Biochemist: A loop phenylalanine stands out at this site on YddM, a putative HTH-type transcriptional regulator from Gammaproteobacteria. Our binder is a nanobody, numbered sequentially along its chain.

The target sequence is: MTMHNPPHPGEFIRVVYLEPFNISARVVAKNLDVSASTFNRVISGKSGISPEMALRLSKALGRSPESWLTMQDHYNLWQAKQNTNLDNVHHMEFVST

The starting nanobody is: EVQVVESGGGLVQPGGSLRLSCAASGFTSSVEDPIMGWYRQAPGNQHERVAIIFSGGSTLYPDSVKGRFTISRDNAKNTGYLQMNSLKSEDTAVYYCATLVVYGFFSYDLYWGQGTQVTVSS

Folding the sequences together gives this model.
């Protein structure tokens, strides 16, 4: 299923986990066992969610690690669709004789 | 209709204990457990966050209540709890439960209860 213009996963973290509960990025970074700088790059959209970060997020905030990675893939796919020319990519047909 | 209702408030002496409950109704299942939080407000003050429990069970407390308050959740009943021990006069406030339910990847709903009064006085 392809999402239309999904936000970066970092925006999701900020809007759903931090802002409604008034939780600082520093507090979350400490609970993730990462630097505040590392976490700030994720929530500002400058870094994606790596498999290691997905494991940390899953333990600290919930959701499966796969859910976090899928969120990143949706964002990346939408970005690629905006920047990739497919005019010369052709459907292949496979025929057995 | 989704409703969030707090209960368990009351008058206690300093050093006493209370257990607050936060019952959520009108939704019985989701992909993940709700995120639940407790906030308090004394007259003339801003809301203070006193406990959060995340979908995965991780908890967060400010220093003002750490070691005295414990948040927990019974997923089968969609009910959260705040156990408050060693209560002080400074803990006197209206306590509010907040429940956040995530739908899919990018949508959520946030529900607040009506509040329950906790009064700590000798």
């Amino acid at each position: 299923m392809t999402m239309h213009n999904p936000p970066h996963p970092g925006e999701f973290i900020r809007v759903v986990y931090l802002e409604p509960f008034n939780i600082s990025a520093r507090v979350v970074a400490k609970n993730l066992d990462v630097s505040a700088s590392t976490f700030n790059r994720v929530i500002s959209g400058k870094s994606g969610i790596s498999p290691e970060m997905a494991l940390r997020l899953s333990k600290a905030l919930g959701r499966s690690p796969e859910s976090w990675l899928t969120m990143q893939d949706h964002y990346n796919l939408w970005q690629a669709k905006q920047n990739t020319n497919l005019d010369n990519v052709h459907h292949m047909e496979f025929v057995s004789t | 209709e989704v409703q969030v209702v707090e209960s368990g408030g009351g008058l206690v002496q300093p050093g006493g204990s209370l257990r607050l409950s936060c019952a959520a109704s009108g939704f019985t299942s989701s992909v993940e457990d709700p995120i639940m939080g407790w906030y308090r407000q004394a007259p003339g003050n801003q809301h203070e966050r006193v406990a959060i429990i995340f979908s995965g069970g991780s908890t967060l407390y400010p220093d003002s209540v750490k070691g005295r308050f414990t948040i927990s959740r019974d997923n089968a009943k969609n009910t959260g709890y705040l156990q408050m021990n060693s209560l002080k006069s400074e803990d006197t406030a209206v306590y509010y439960c907040a429940t956040l339910v995530v739908y899919g990847f990018f949508s959520y709903d946030l529900y607040w209860g009506q509040g329950t009064q906790v009064t700590v006085s000798s």

How do they meet?

Structural biologist: That residue, target Phe21, lies against binder Ile35, Tyr39, Ile52 and Leu100. CDR1 reaches target Arg63, CDR2 runs alongside target Lys59 to Gly62, and the CDR3 tip covers a patch around target Pro7, Phe12 and Met71. All structures here are computed, and every effect comes from comparing predictions, with nothing measured. Each mutant is built on and judged against the template, the best design so far.

Biochemist: Take p.Pro34Tyr/p.Val102Ala. Binder Pro34 has no stable contact, while Val102 rests on target Phe12. Summarise the consequence for binding.

Structural biologist: Essentially unaltered binding is predicted, so the template stays. Tyr34 finds no partner, and Ala102 only grazes target Val16 and Arg63. Binder Asp33 replaces Glu32 against Arg63, forming a salt bridge, and hydrogen-bonds to target Tyr17. Gains and losses may cancel.

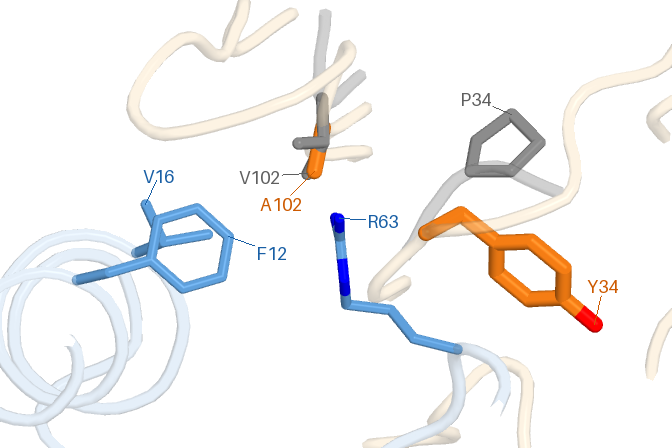
The p.Pro34Tyr/p.Val102Ala sites, with old side chains gray, new ones orange, and target Phe12, Val16 and Arg63 blue. Here and below, any dashes link polar atoms that lie close in one sampled model; the text goes by what most predictions agree on, which may be fewer bonds.

Biochemist: Binder Ser55 brushes target Leu61 and Gly62. Is p.Ser55Ala expected to increase affinity?

Structural biologist: No real change is expected, and Ser55 stays. Alanine makes the same light contacts, suggesting that the hydroxyl contributes little. Binder Glu32 loses its salt bridge to target Arg63 without evident cost.

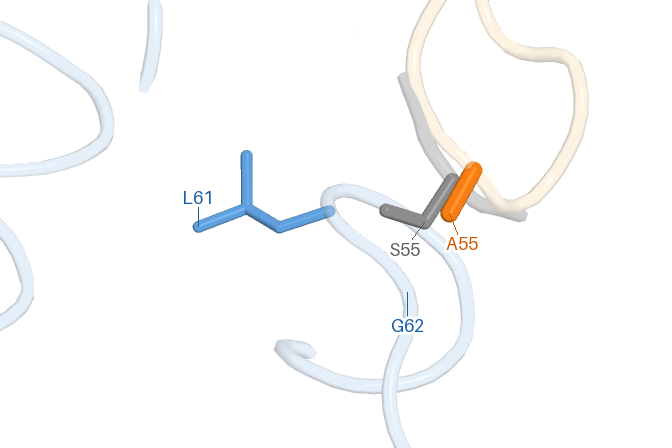
The p.Ser55Ala substitution beside target Leu61 and Gly62.

Biochemist: Binder Leu100 nestles among target Val16, Pro20 and Phe21. Could p.Leu100Tyr boost binding?

Structural biologist: No, it is predicted to reduce binding sharply, so leucine remains. The mutant cannot be placed reliably on the target, leaving its contacts unknown. A longer, rigid ring with a polar tip plausibly fits this hydrophobic spot badly.

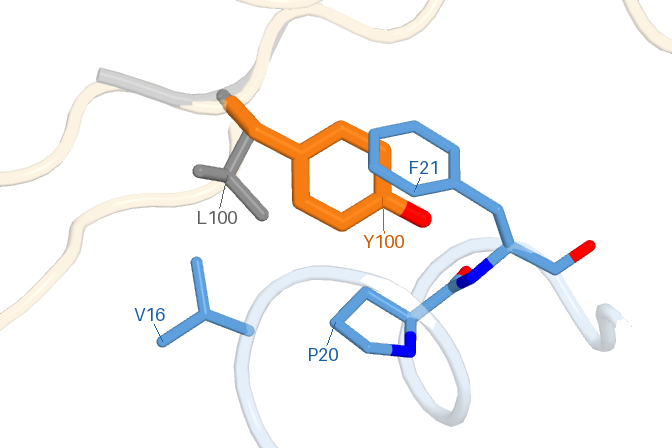
The p.Leu100Tyr mutant laid onto the template's pose, with target Val16, Pro20 and Phe21.

Biochemist: Binder Ser58 hydrogen-bonds to the backbone of target Lys59 and Ala60. So if I introduce p.Ser58Met, does binding go down?

Structural biologist: No, predicted binding holds steady, and the template is unchanged. Met58 lies against target Asn31 and Ala60, while binder Ser55 gains a backbone-to-backbone hydrogen bond with target Leu61. These may compensate for the lost serine bonds.

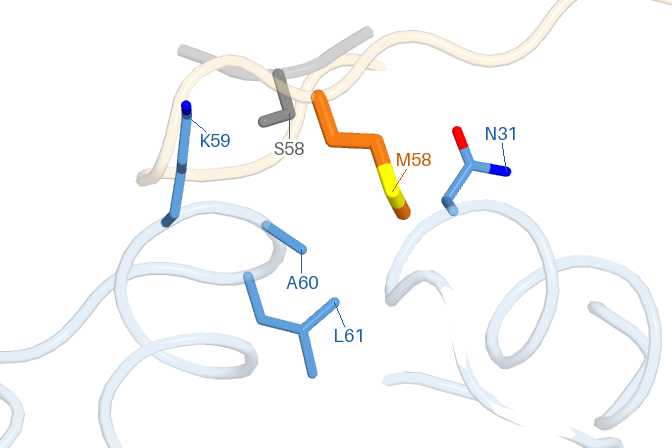
The p.Ser58Met substitution with target Asn31, Lys59, Ala60 and Leu61.

Biochemist: Back to binder Ser55, at the fringe of target Leu61 and Gly62. What is the consequence of p.Ser55Tyr?

Structural biologist: Reduced binding is predicted, so it is set aside. Tyr55 makes no lasting contact, binder Phe54 loses target Ile23, and binder Asp33 displaces Glu32 against target Arg63. Since alanine is tolerated, the ring's bulk probably disturbs how CDR2 sits.

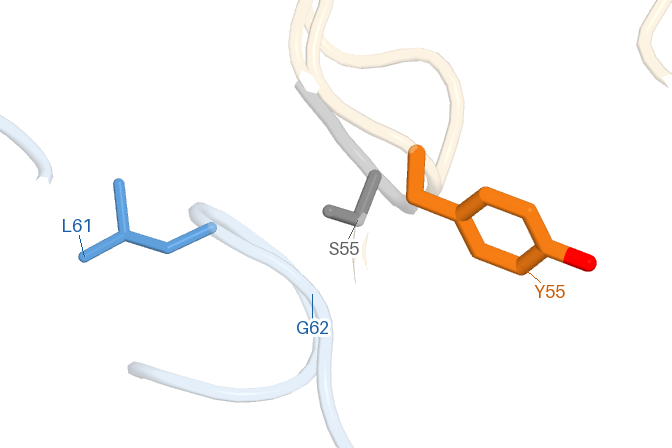
The p.Ser55Tyr substitution with target Leu61 and Gly62.

Biochemist: Binder Pro34 has no settled partner on the target. Is p.Pro34Met expected to increase affinity?

Structural biologist: Yes, a large increase is expected, and this becomes the template. Met34 itself makes no stable target contact. However, binder Asp33 now hydrogen-bonds to target Tyr17 and leans on Arg63, and binder Leu110 reaches target Phe21. Binder Glu32 and Phe106 lose packing on target Arg63 and Met71, respectively. Replacing proline may let CDR1 settle differently, but the earlier Tyr34 double mutant shows a similar Asp33 shift without benefit, so that explanation is incomplete.

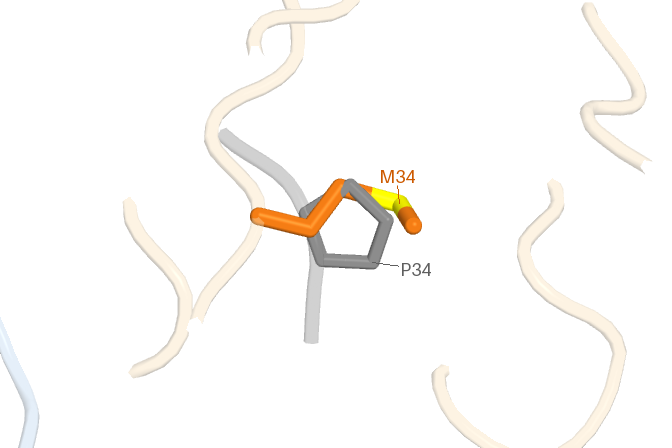
The p.Pro34Met substitution, with no target residue near enough to draw.

Biochemist: Binder Phe105 now touches target Met3, Pro6, Pro7, Phe12 and Met71. Could p.Phe105Tyr strengthen binding?

Structural biologist: No, modelled binding stays level, and the substitution is not kept. Tyr105 retains most of that packing and hydrogen-bonds to target His74, but loses Phe12. It looks like an even trade.

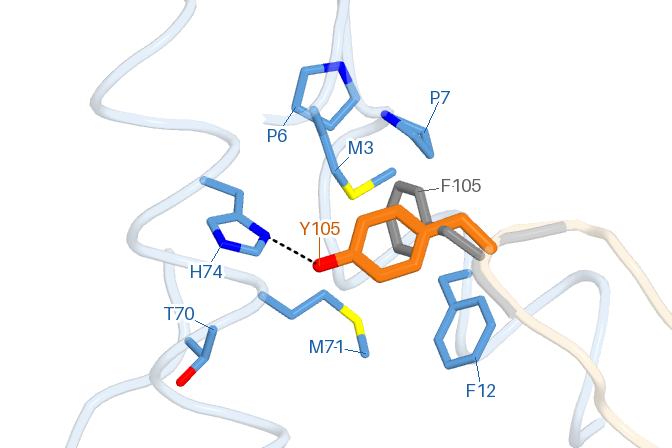
The p.Phe105Tyr substitution among target Met3, Pro6, Pro7, Phe12, Met71 and His74.

Biochemist: Binder Gly56 only skims target Leu61 and Gly62. If I introduce p.Gly56Ser, does binding go down?

Structural biologist: No, it goes up in the prediction, and Ser56 joins the template. It hydrogen-bonds to the backbone of target Ala60 and sits against Leu61, although binder Ser58 loses its bond to target Lys59. A small hydroxyl side chain seems well matched to this exposed backbone.

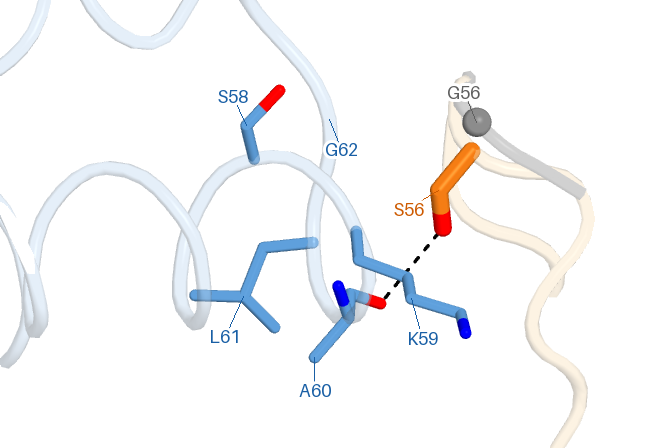
The p.Gly56Ser substitution alongside target Ser58 to Gly62.

Biochemist: Binder Gly37 makes no consistent contact with the target. Sum up the effect of p.Gly37Leu.

Structural biologist: Greatly reduced binding is predicted, so glycine stays. Leu37 reaches target Phe21, but binder Tyr39 loses its packing on that ring, and binder Arg49 loses its hydrogen bond to the backbone of target Asn22. Glycine probably leaves room that Phe21 needs, so a new contact can cost more than it brings.

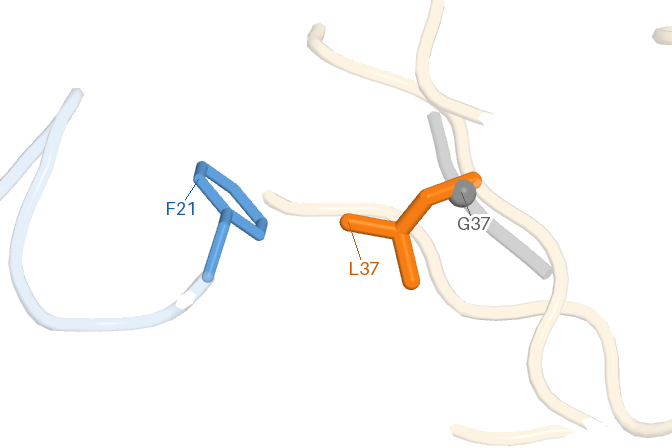
The p.Gly37Leu substitution next to target Phe21.

Biochemist: In this template, binder Gly104 grazes target Phe12, and Phe105 rests on target Met3 and Met71. Is p.Gly104Ser/p.Phe105Val expected to raise affinity?

Structural biologist: Yes, an increase is expected, and both are carried forward. Ser104 still only grazes Phe12, while Val105 fits against target Pro7, Phe12 and Met71. Binder Phe106 exchanges target Phe12 for Asn5, binder Tyr108 moves from target Val15 to Phe12, and binder Leu100 regains target Val16. Compact valine may let the loop seat better, but neither substitution is tested alone.

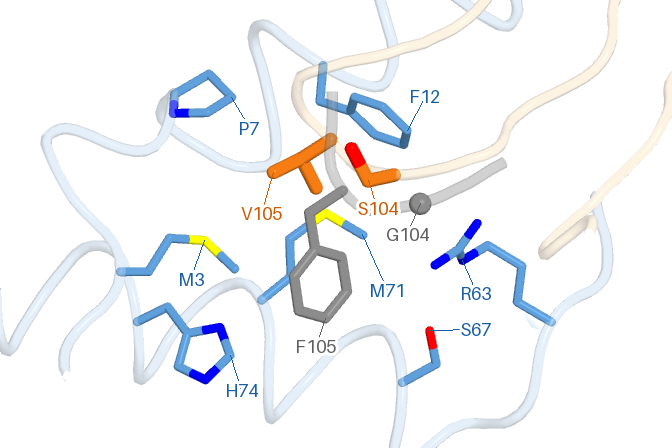
The p.Gly104Ser/p.Phe105Val pair with target residues including Met3, Pro7, Phe12 and Met71.

Biochemist: Binder Leu60 contacts target Ile23 and Val27, and binder Leu100 contacts target Val16, Pro20 and Phe21. Could p.Leu60Lys/p.Leu100Gly boost binding?

Structural biologist: No, a severe loss is predicted, and both leucines stay. No dependable arrangement of the complex emerges. Lysine would bring charge to a greasy surface and glycine would leave a cavity, so either could be responsible.

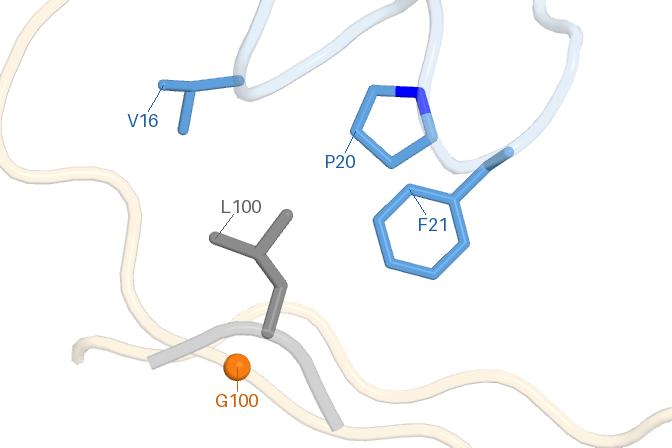
The p.Leu100Gly substitution laid onto the template's pose, with target Val16, Pro20 and Phe21.

Biochemist: Binder Tyr108 lies on target Phe12 and Val16. So with p.Tyr108Phe, does binding drop?

Structural biologist: No, it is computed to hold steady, and the template keeps tyrosine. Phe108 covers target Val15 and Val16, which suggests that the ring matters more than its hydroxyl.

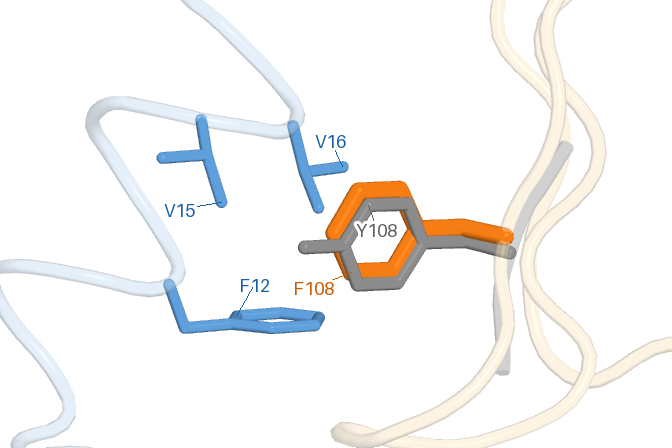
The p.Tyr108Phe substitution with target Phe12, Val15 and Val16.

Biochemist: Binder Ser56 bonds to target Ala60 and touches Leu61, while binder Phe106 covers target Met3, Asn5, Pro6 and Pro7. Summarise the consequence of p.Ser56Ile/p.Phe106Trp.

Structural biologist: Much weaker binding is predicted, so neither is kept. Ile56 presses against target Ala60 to Gly62 without the hydrogen bond, and Trp106 loses target Asn5. Among other shifts, binder Asp33 comes away from target Arg63. The missing hydroxyl or the added bulk at either position could explain the loss.

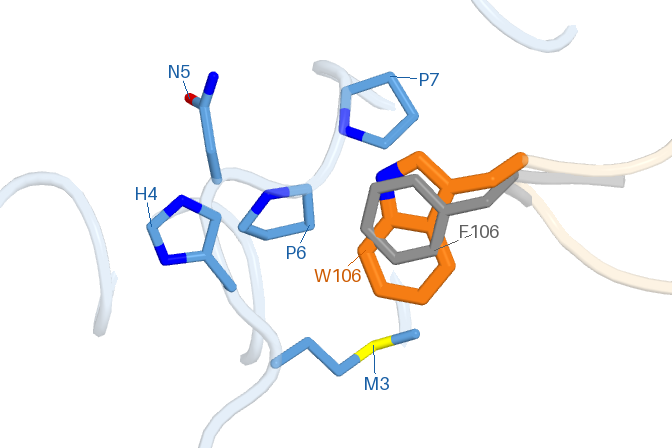
The p.Phe106Trp substitution beside target Met3 to Pro7.

Biochemist: Binder Glu32 forms a salt bridge with target Arg63, and binder Tyr108 meets target Phe12 and Val16. Is p.Glu32Trp/p.Tyr108Trp expected to increase affinity?

Structural biologist: No, little change is expected, and the template stands. Trp32 spreads over target Phe12, Arg63 and Met71, and its backbone hydrogen-bonds to Arg63. Trp108 covers target Val15 and Val16, and CDR2 gains hydrogen bonds to target Leu61. These may offset losing the salt bridge and binder Leu100's contact with Val16.

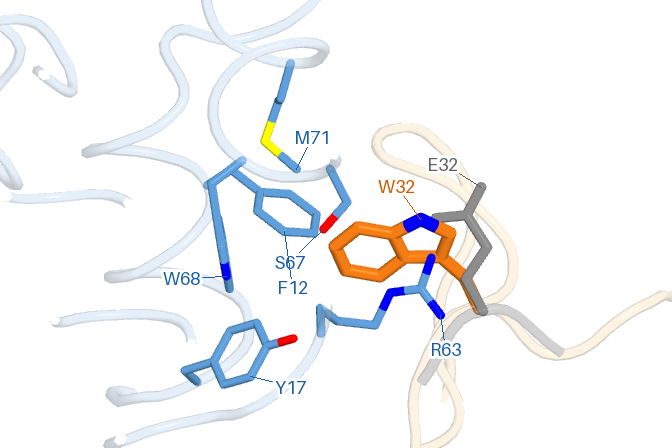
The p.Glu32Trp substitution with target residues including Phe12, Tyr17, Arg63 and Met71.

Biochemist: Could p.Glu32Asp, shortening the acid that pairs with target Arg63, improve binding?

Structural biologist: No, predicted binding stays level, so Glu32 remains. Asp32 preserves the salt bridge, while binder Asp33 loses its packing on Arg63 and binder Tyr108 slides from target Phe12 to Val15. Position 32 appears permissive.

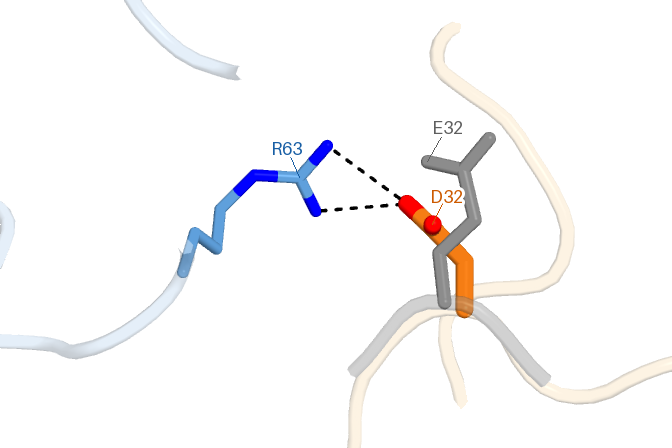
The p.Glu32Asp substitution with target Arg63.

Biochemist: Binder Val105 touches target Pro7, Phe12 and Met71, and binder Phe106 lies across target Met3 and Asn5 to Pro7. If I introduce p.Val105Tyr/p.Phe106Ser, does binding go down?

Structural biologist: Yes, it is predicted to drop, and the pair is discarded. Tyr105 contacts target Met3, Phe12 and Met71 and bonds to the backbone of target Ser67, but Ser106 holds on to nothing. Tyrosine at 105 is tolerated in an earlier template, so losing the ring at 106 is the likelier cause, though it is not isolated.

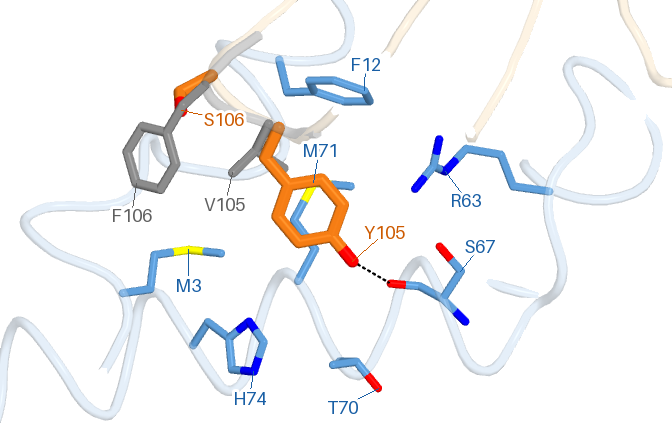
The p.Val105Tyr/p.Phe106Ser pair with target residues including Met3, Phe12, Ser67 and Met71.

Biochemist: Binder Asp33 hydrogen-bonds to target Tyr17 and rests against Arg63. What does p.Asp33Ile do to binding?

Structural biologist: Reduced binding is predicted, so aspartate stays. Ile33 has no stable partner. Binder Met34 moves onto target Tyr17 and Arg63, binder Ala98 reaches target Phe21, and binder Tyr108 loses target Phe12. The new packing apparently cannot replace an acid that accepts a hydrogen bond beside a positive charge.

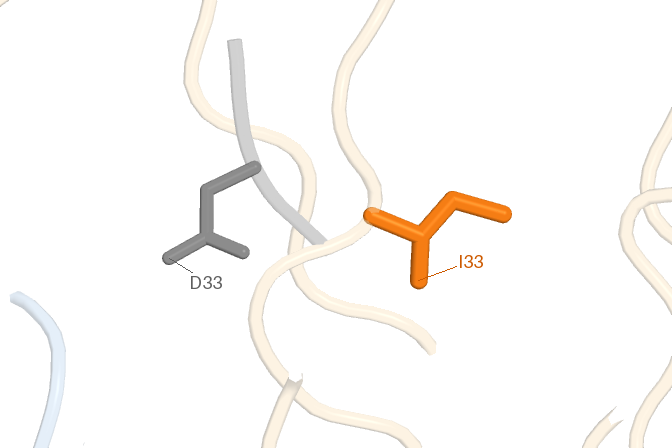
The p.Asp33Ile site, with the old binder laid onto the new pose and no target residue close enough to draw.

Biochemist: Which design comes out best overall?

Structural biologist: The one carrying p.Pro34Met/p.Gly56Ser/p.Gly104Ser/p.Phe105Val. It is predicted to bind far better than the starting nanobody, with a confidently modelled interface.

Its sequence is: EVQVVESGGGLVQPGGSLRLSCAASGFTSSVEDMIMGWYRQAPGNQHERVAIIFSSGSTLYPDSVKGRFTISRDNAKNTGYLQMNSLKSEDTAVYYCATLVVYSVFSYDLYWGQGTQVTVSS

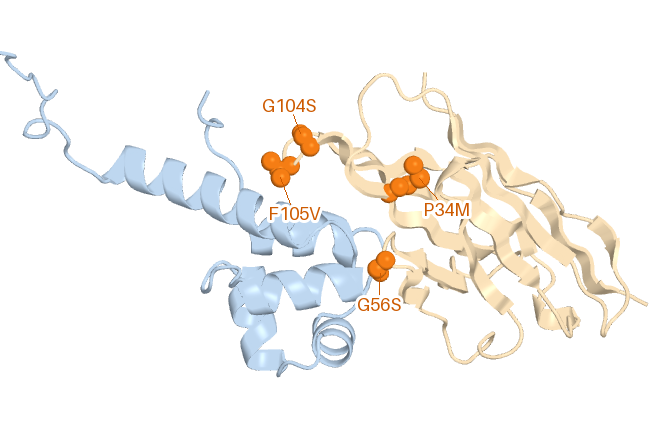
The whole final complex, with the target pale blue, the binder pale orange and side chains that differ from the start as orange spheres.

Biochemist: So what does this target want from a binder?

Structural biologist: The predictions favor a hydrophobic cradle for target Phe21, built from binder Ile35, Ile52, Leu100 and Leu110, with Gly37 leaving space and Arg49 bonding to the target backbone. Binder Phe54 and Leu60 extend that surface over target Ile23. Several of these are never varied, so their roles rest on contacts alone.

In CDR1, they favor methionine over proline at 34, probably for an indirect reason, and aspartate at 33 facing target Tyr17 and Arg63. In CDR2, they favor a small residue at 55 and serine at 56 to bond with the backbone of target Ala60. At the CDR3 tip, they favor Ser104 and Val105 together, with Phe106 over the target's N-terminal prolines.

Binder positions 32 and 58 accept varied chemistry, and 108 accepts other aromatics, all without predicted gain. The changes to avoid are bulk at 37 or 55, tyrosine at 100 and isoleucine at 33. Less certainly, since they appear only in pairs, the predictions also disfavor lysine at 60, glycine at 100, isoleucine at 56, and tryptophan or serine at 106.